# Reshaping a minibinder against a Lentisphaerota carrier domain

The surface this binder covers is a largely hydrophobic helix and the loop that follows it, edged with serines and charged side chains. It belongs to a carrier domain-containing protein from Lentisphaerota, and the sequence here may be just one domain of that protein. All structures are computed, and each verdict rests on a predicted interface score, with no affinity measured.

Target sequence: MENPTADQVKAWLLEEISAITGTDAKLIDPSHSLSQNGISSMGFVELLIGISREFKIELLNSELSASDVASIDAFAAKIARTGS

Starting binder: SRRRRARRRIERFYRRLDRRASRITRRMRRARNVSDDNVRFVSNVLYDLVDEVYTELFRVLEGGNLDEIEQLIDEVDDLFDELEDQVERFIRRR

Structure prediction before any mutation:
């Protein structure tokens, strides 16, 4: 996906997190962190790899900070900014 | 016994993962264009993964699921291979 908006990234993330955790995407709280929504360390790494393949960005090398992963909303915004 | 051999397999794998995580961290720290915050973030991700995998492997061992141990090891090796490749590409780009 080229030049994704934060909303497009968020929708993609919610579906991936739903698949990883088995939780209905509507029950995932985007104001909470990945960990608060049930993503383990392995799940997070799998998610980073999926982001690399879907949006063609490598977040491990993109100056990620704790605030960028404090919520799914913040994470989606970071991904969208990095992919632009 | 099979259980004892599997325990040694897990312990050797854990030590190998710890060394891989340390090597990735050191390579990033030596790169000129990688911030201390980025190194810290990646290090936390890697060591959290190593700790979680260790805990999960022993949980699987206690349940007697010896075949699942090898499957989990293979999956984690693949994750680390991809992570190392990403770091290598980043360092070469700089």
């Amino acid at each position: 996906m080229e030049n994704p908006t934060a909303d497009q990234v968020k929708a993609w993330l919610l579906e991936e997190i739903s698949a990883i955790t088995g939780t209905d995407a509507k029950l995932i709280d985007p104001s909470h962190s990945l960990s608060q929504n049930g993503i383990s360390s392995m799940g997070f790494v799998e998610l980073l790899i999926g982001i690399s393949r879907e949006f063609k960005i490598e977040l491990l090398n993109s100056e990620l900070s704790a605030s960028d992963v404090a919520s799914i909303d913040a994470f989606a915004a970071k991904i969208a900014r990095t992919g632009s | 016994s099979r259980r004892r051999r599997a325990r040694r397999r897990i312990e050797r794998f854990y030590r190998r993962l710890d060394r891989r995580a340390s090597r990735i961290t050191r390579r990033m720290r030596r790169a000129r264009n990688v911030s201390d915050d980025n190194v810290r973030f990646v290090s936390n991700v890697l060591y959290d993964l190593v700790d979680e995998v260790y805990t999960e492997l022993f949980r699987v061992l206690e349940g007697g699921n010896l075949d699942e141990i090898e499957q989990l090891i293979d999956e984690v090796d693949d994750l680390f291979d991809e992570l190392e490749d990403q770091v290598e590409r980043f360092i070469r780009r700089r």

The binder meets the target with its second and third helices. Its Phe41, Val42, Val45, Leu49, Leu79 and Leu83 lie over a patch formed by target Met42, Phe44, Val45, Leu60 and Leu64. At one end, binder Glu52 hydrogen-bonds to target Ser40 and the neighbouring backbone; at the other, binder Arg89 and Arg93 pair with target Glu58. Every change below is in the binder, and each variant is compared with the current lead, initially the starting design.

## p.Asp37Asn + p.Leu49Lys

The variant p.Asp37Asn + p.Leu49Lys is predicted to weaken binding sharply. The binder can no longer be placed reliably, so there are no new contacts to interpret. In helix 2, Asp37 has no steady partner, whereas Leu49 rests against target Met42. Putting a charge on that hydrophobic contact is a plausible cause, though the two changes are not separated.

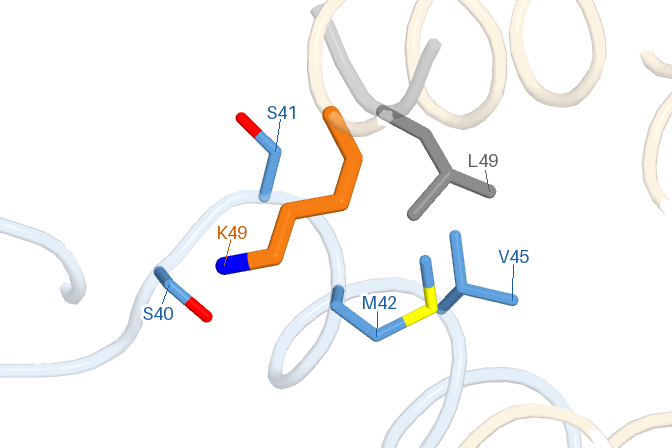
The p.Leu49Lys site near target Ser40, Ser41, Met42 and Val45, with the old side chain gray, the new one orange and target residues blue. Throughout, dashed lines are the polar contacts of just the one model drawn; the description keeps to bonds found in a majority of the models.

## p.Glu75Lys

With p.Glu75Lys, predicted affinity rises. Glu75, in helix 3, only grazes target Met42; lysine lies against it and forms a salt bridge with target Glu46. Replacing a negative charge with a positive one near that carboxylate probably outweighs the loss of binder Arg93's bridge to target Glu58. This becomes the current lead.

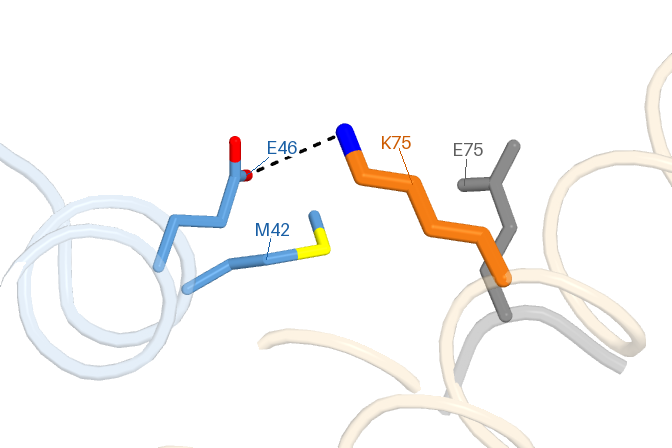
The p.Glu75Lys change beside target Met42 and Glu46.

## p.Arg15Ala + p.Phe41Leu + p.Arg89Ala

Combining p.Arg15Ala + p.Phe41Leu + p.Arg89Ala brings a large predicted loss. Position 15, in helix 1, has no steady target contact either way. The Phe41 ring sits against target Phe44 and Leu64, while the smaller leucine just brushes Leu64. Ala89 gives up the salt bridge to target Glu58, and binder Glu52 loses its bond to target Ser40. Both poorer packing and the missing charge pair could contribute.

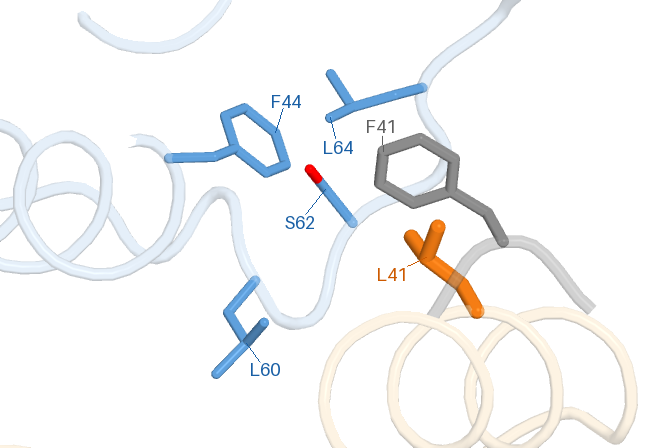
The p.Phe41Leu change with target Phe44, Leu60, Ser62 and Leu64.

## p.Gln86Ala + p.Phe90Ile

The pair p.Gln86Ala + p.Phe90Ile is superior by the score. In helix 3, alanine surrenders Gln86's hydrogen bond to target Ser52 and most of its contact with Glu58. However, Ile90 meets target Glu58, Leu60 and Asn61, where phenylalanine reaches only Asn61, and binder Phe41 picks up target Leu60. The smaller side chains may together let the binder settle against this loop. Both enter the current lead.

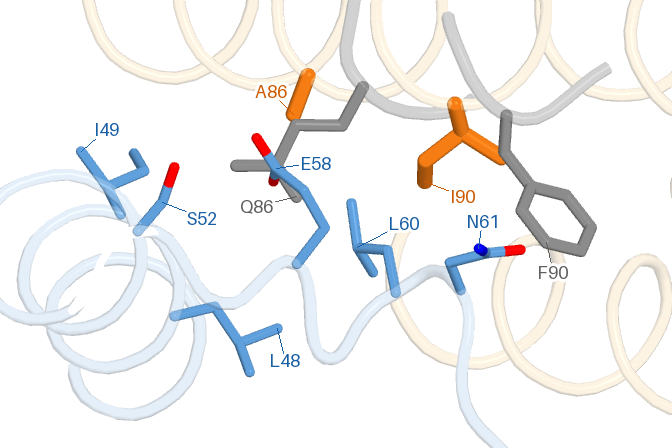
The p.Gln86Ala + p.Phe90Ile changes near target Ser52, Glu58, Leu60 and Asn61.

## p.Val34Ile

Predicted binding is essentially unchanged by p.Val34Ile. Valine, in the loop before helix 2, makes no steady target contact, and isoleucine's extra carbon only skims target Asn61. Binder Val45 meanwhile loses target Leu60. The current lead stays.

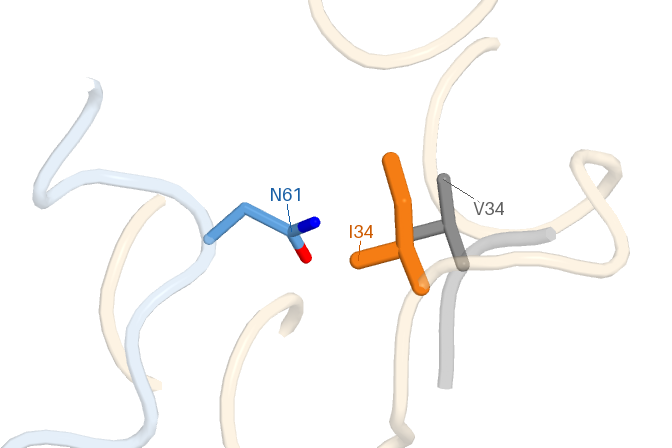
The p.Val34Ile change beside target Asn61.

## p.Asn33Thr + p.Ser35Ala + p.Asp37Ser

The variant p.Asn33Thr + p.Ser35Ala + p.Asp37Ser scores level with the current lead. Position 33 stays clear of the target, and Ala35 drops a faint contact with target Glu63. Serine at 37 replaces a like-charge encounter with that glutamate by a hydrogen bond. The chemistry looks favourable, but there is no net predicted benefit, and the changes are set aside.

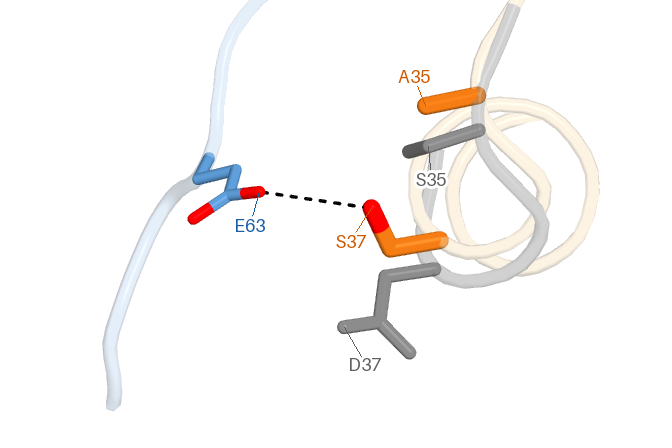
The p.Ser35Ala and p.Asp37Ser changes near target Glu63.

## p.Asn38Gln + p.Val42Met

With p.Asn38Gln + p.Val42Met, predicted affinity holds steady. Asn38 hydrogen-bonds to the target backbone at Leu60, and the longer glutamine adds Leu59 and Leu64. Binder Met42 keeps valine's contact with target Leu60 and extends to Leu48. Binder Phe41 and Val45 both let go of Leu60, however, so contacts may simply be redistributed. Neither change is adopted here.

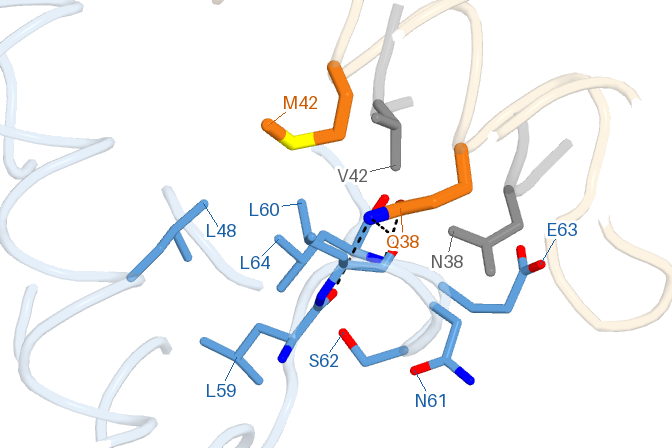
The p.Asn38Gln + p.Val42Met changes with target Leu48 and residues Leu59 to Leu64.

## p.Asp48Ala + p.Leu79Pro + p.Leu83Val

Predicted affinity falls steeply for p.Asp48Ala + p.Leu79Pro + p.Leu83Val. Locally little differs: position 48 still grazes target Ser41, Pro79 still meets target Met42 and Val45, and Val83 retains target Val45. But binder Leu72 loses target Met42, and binder Lys75 its salt bridge. Proline lacks the backbone NH that a helix needs, so distortion of helix 3 is a reasonable suspicion.

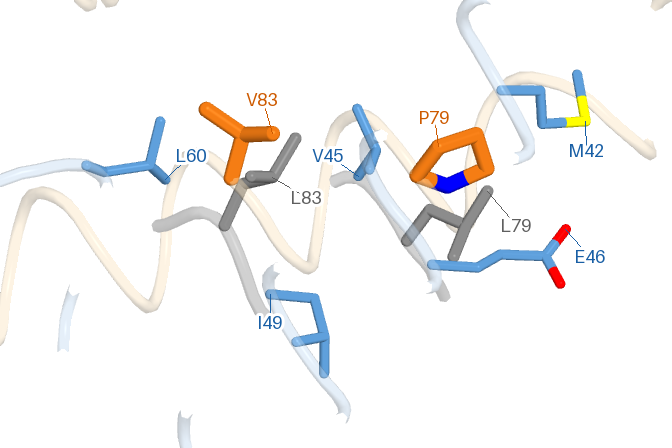
The p.Leu79Pro and p.Leu83Val changes near target Met42, Val45, Glu46, Ile49 and Leu60.

## p.Ala86Gly + p.Ile90Glu

The variant p.Ala86Gly + p.Ile90Glu is markedly inferior by the score. Both positions lose contact with target Leu60, as does binder Val45, although binder Leu83 gains it. Glu90 remains against target Asn61 and Glu58, placing an acid beside an acid, and glycine tends to loosen helices. Either effect could explain the predicted loss.

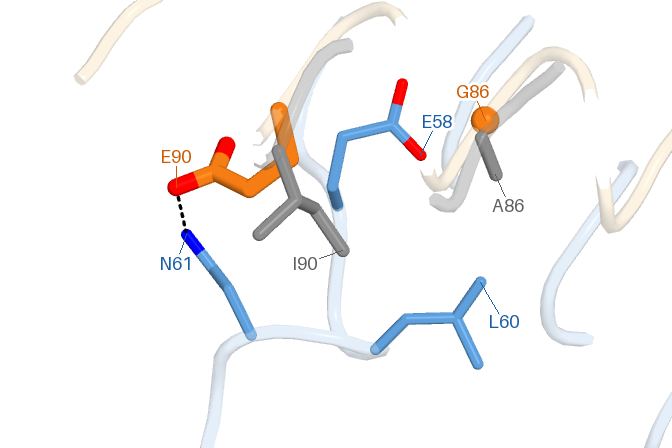
The p.Ala86Gly + p.Ile90Glu changes with target Glu58, Leu60 and Asn61.

## p.Ser35Pro + p.Glu52Asn

Introducing p.Ser35Pro + p.Glu52Asn makes little difference to predicted binding. Pro35, in the loop, loses only a glancing contact with target Glu63. Asn52 keeps glutamate's hydrogen bonds to target Ser40 and the Met42 backbone, while dropping the one to the Ser41 backbone. A neutral polar group apparently serves here, but the current lead is kept.

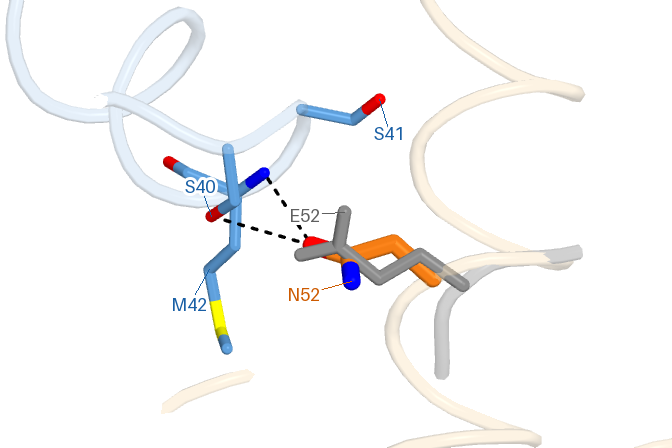
The p.Glu52Asn change beside target Ser40, Ser41 and Met42.

## p.Asn33Thr

On its own, p.Asn33Thr yields neither a predicted gain nor a loss. Neither side chain engages the target from this loop position, and the change is not retained.

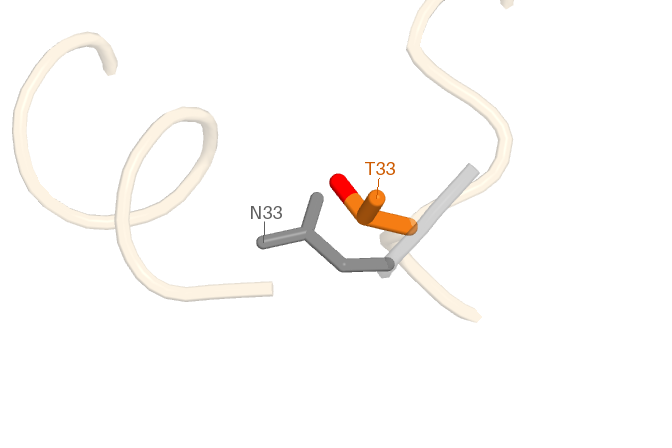
The p.Asn33Thr site, with no target residue near enough to draw.

## p.Asp36Ala + p.Asn38Thr + p.Arg89Ala

The set p.Asp36Ala + p.Asn38Thr + p.Arg89Ala is predicted to weaken binding considerably. Position 36 has no steady partner, and Thr38 shifts the backbone hydrogen bond from target Leu60 to Ser62. Ala89 loses both the salt bridge to target Glu58 and a hydrogen bond to target Ser52. Arginine's removal has now accompanied two large predicted losses, which implicates it without isolating it.

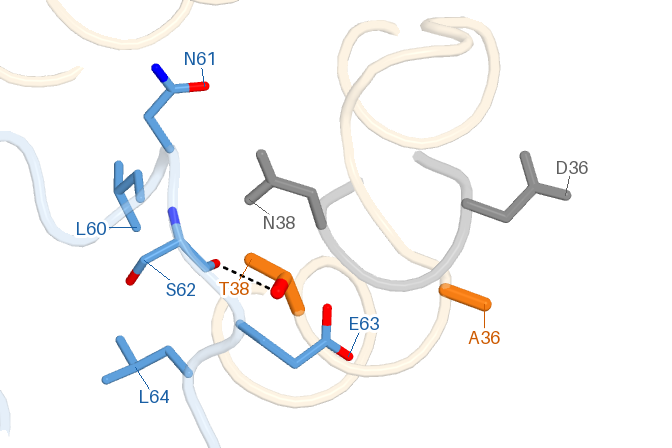
The p.Asp36Ala and p.Asn38Thr changes near target Leu60 to Leu64.

## p.Glu82Ser

The score is about the same with p.Glu82Ser. Serine keeps helix 3 in touch with target Ile49 but forfeits glutamate's salt bridge to target Arg53. That pair seems to contribute little, perhaps because water competes for both charges. The current lead retains Glu82.

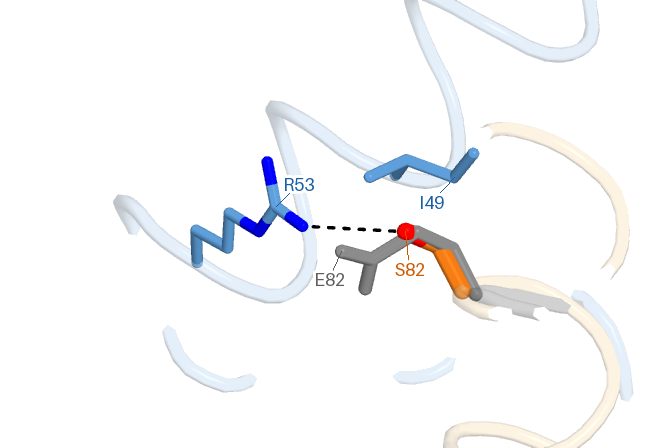
The p.Glu82Ser change with target Ile49 and Arg53.

## p.Asn38His + p.Phe41Leu + p.Asn44Thr

A large predicted loss follows p.Asn38His + p.Phe41Leu + p.Asn44Thr. His38 keeps the bond to the target Leu60 backbone, adds one at Leu64 and lies along the loop. Position 44 has no steady contact. Leu41 holds only target Leu64, giving up Leu60, and binder Glu52 loses its bond to target Ser40. The extra loop contacts may fail to compensate for the missing ring.

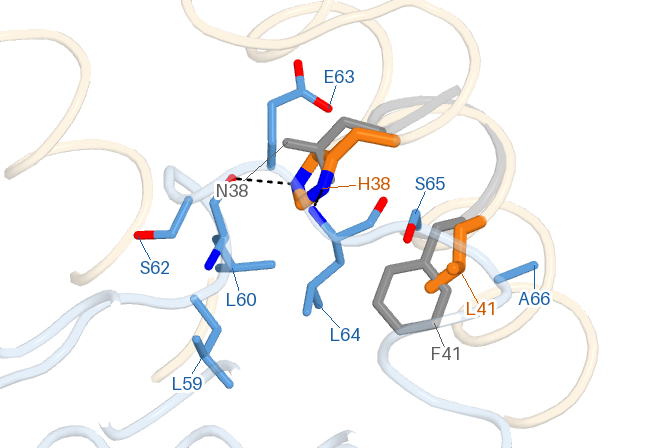
The p.Asn38His and p.Phe41Leu changes near target Leu60, Glu63 and Leu64, with the old binder laid onto the new pose.

## p.Asp37Asn + p.Phe41Ile + p.Glu52Val

With p.Asp37Asn + p.Phe41Ile + p.Glu52Val, predicted affinity drops a long way. Asn37 trades its proximity to target Glu63 for a hydrogen bond to the Leu64 backbone. Ile41, like leucine, keeps target Leu64 but loses Leu60. Valine's side chain cannot hydrogen-bond, and position 52 loses its whole network with target Ser40, Ser41 and Met42. The changes at 41 and 52 are both credible causes.

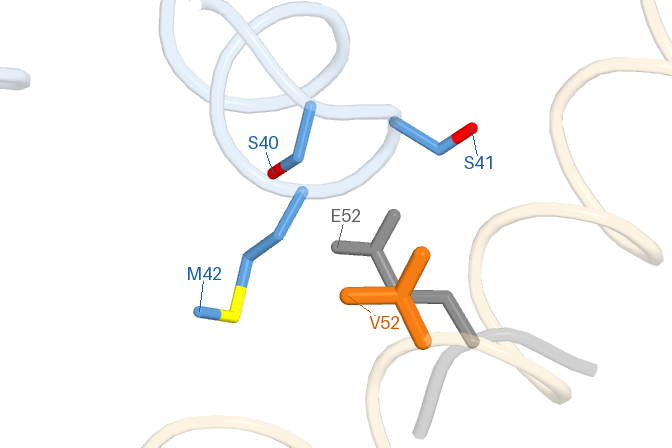
The p.Glu52Val change near target Ser40, Ser41 and Met42.

## p.Asp37Ser + p.Asn38Thr + p.Val42Met

Together, p.Asp37Ser + p.Asn38Thr + p.Val42Met are predicted to strengthen binding. Ser37 removes the like charge near target Glu63 and bonds to the Leu64 backbone. Thr38 rests on target Leu60 and moves its hydrogen bonding to the Ser62 and Leu64 backbone, while binder Met42 spans target Leu48 and Leu60. Binder Phe41 leaves Leu60 and now contacts target Phe44, Leu64, Ser65, Ala66 and Val69.

Each change has appeared in a neutral or inferior variant, so the benefit may depend on their combination. All three join the current lead, despite the loss of binder Glu52's bond to target Ser40.

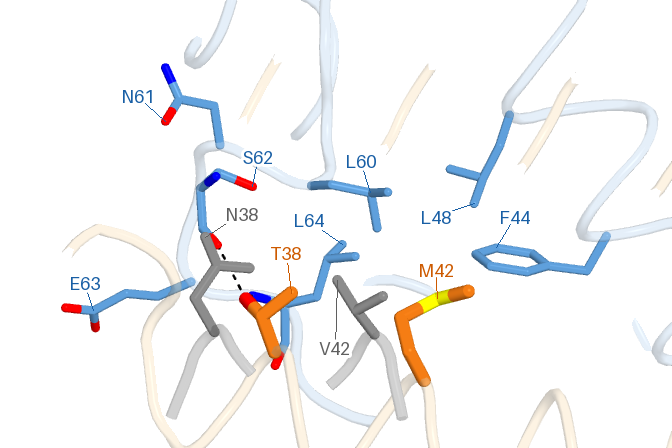
The p.Asn38Thr and p.Val42Met changes with target Phe44, Leu48, Leu60, Ser62 and Leu64.

## p.Phe41Tyr + p.Arg93Lys

The pair p.Phe41Tyr + p.Arg93Lys leaves predicted affinity much as it is. Tyrosine preserves all of phenylalanine's contacts, consistent with a site that suits an aromatic ring. Lys93 loses only a marginal contact with target Asn61. The current lead stands.

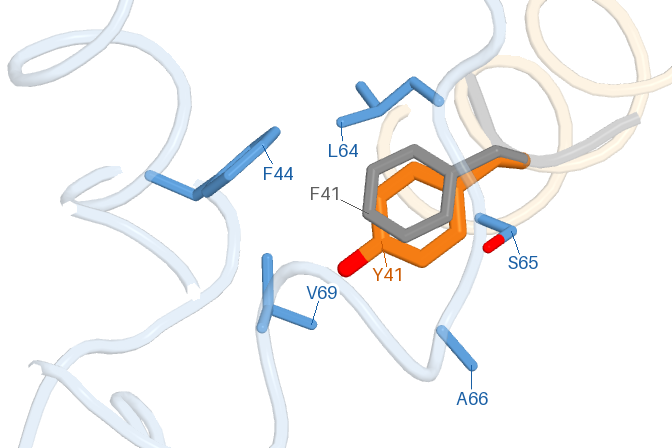
The p.Phe41Tyr change among target Phe44, Leu64, Ser65, Ala66 and Val69.

## The resulting design

The best design carries p.Asp37Ser + p.Asn38Thr + p.Val42Met + p.Glu75Lys + p.Gln86Ala + p.Phe90Ile. It is far superior to the start by the score, and its interface is confidently predicted.

Final binder: SRRRRARRRIERFYRRLDRRASRITRRMRRARNVSDSTVRFMSNVLYDLVDEVYTELFRVLEGGNLDEIEQLIDKVDDLFDELEDAVERIIRRR

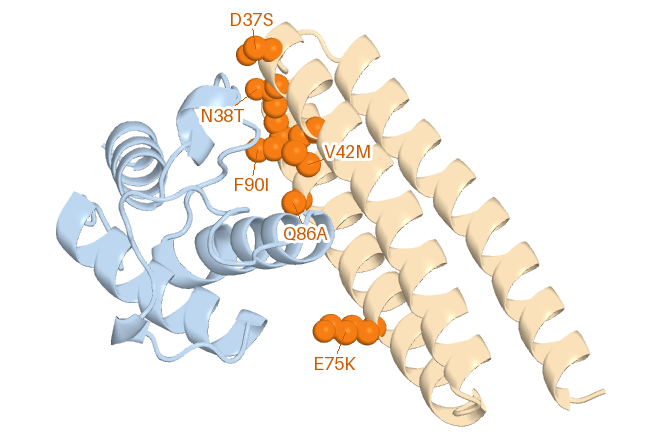
The final complex, with the target pale blue, the binder pale orange and the changed side chains as orange spheres.

## What this target wants

The predictions favor a hydrophobic centre on the binder: an aromatic ring at 41 against target Phe44 and Leu64, methionine at 42 across target Leu48 and Leu60, valine at 45, and leucines at 49, 79 and 83 over the target helix. Alanine at 86 with isoleucine at 90 suits the surface around target Leu60.

At the binder's margins, they favor small hydroxyl side chains at 37 and 38, alongside Met42, to engage the target loop's backbone. Position 52 appears to need a hydrogen-bonding group, and 89 an arginine facing target Glu58. Lysine is preferred to glutamate at 75, near target Glu46, although its salt bridge is not a steady feature of the final model. Binder positions 33 to 35 and 82 tolerate the changes tried.

The changes to avoid are those accompanying large predicted losses: charge at 49 or 90, aliphatic residues at 41, valine at 52, alanine at 89, and proline or glycine within helix 3. Each is tested only alongside other changes, so its individual cost remains an inference.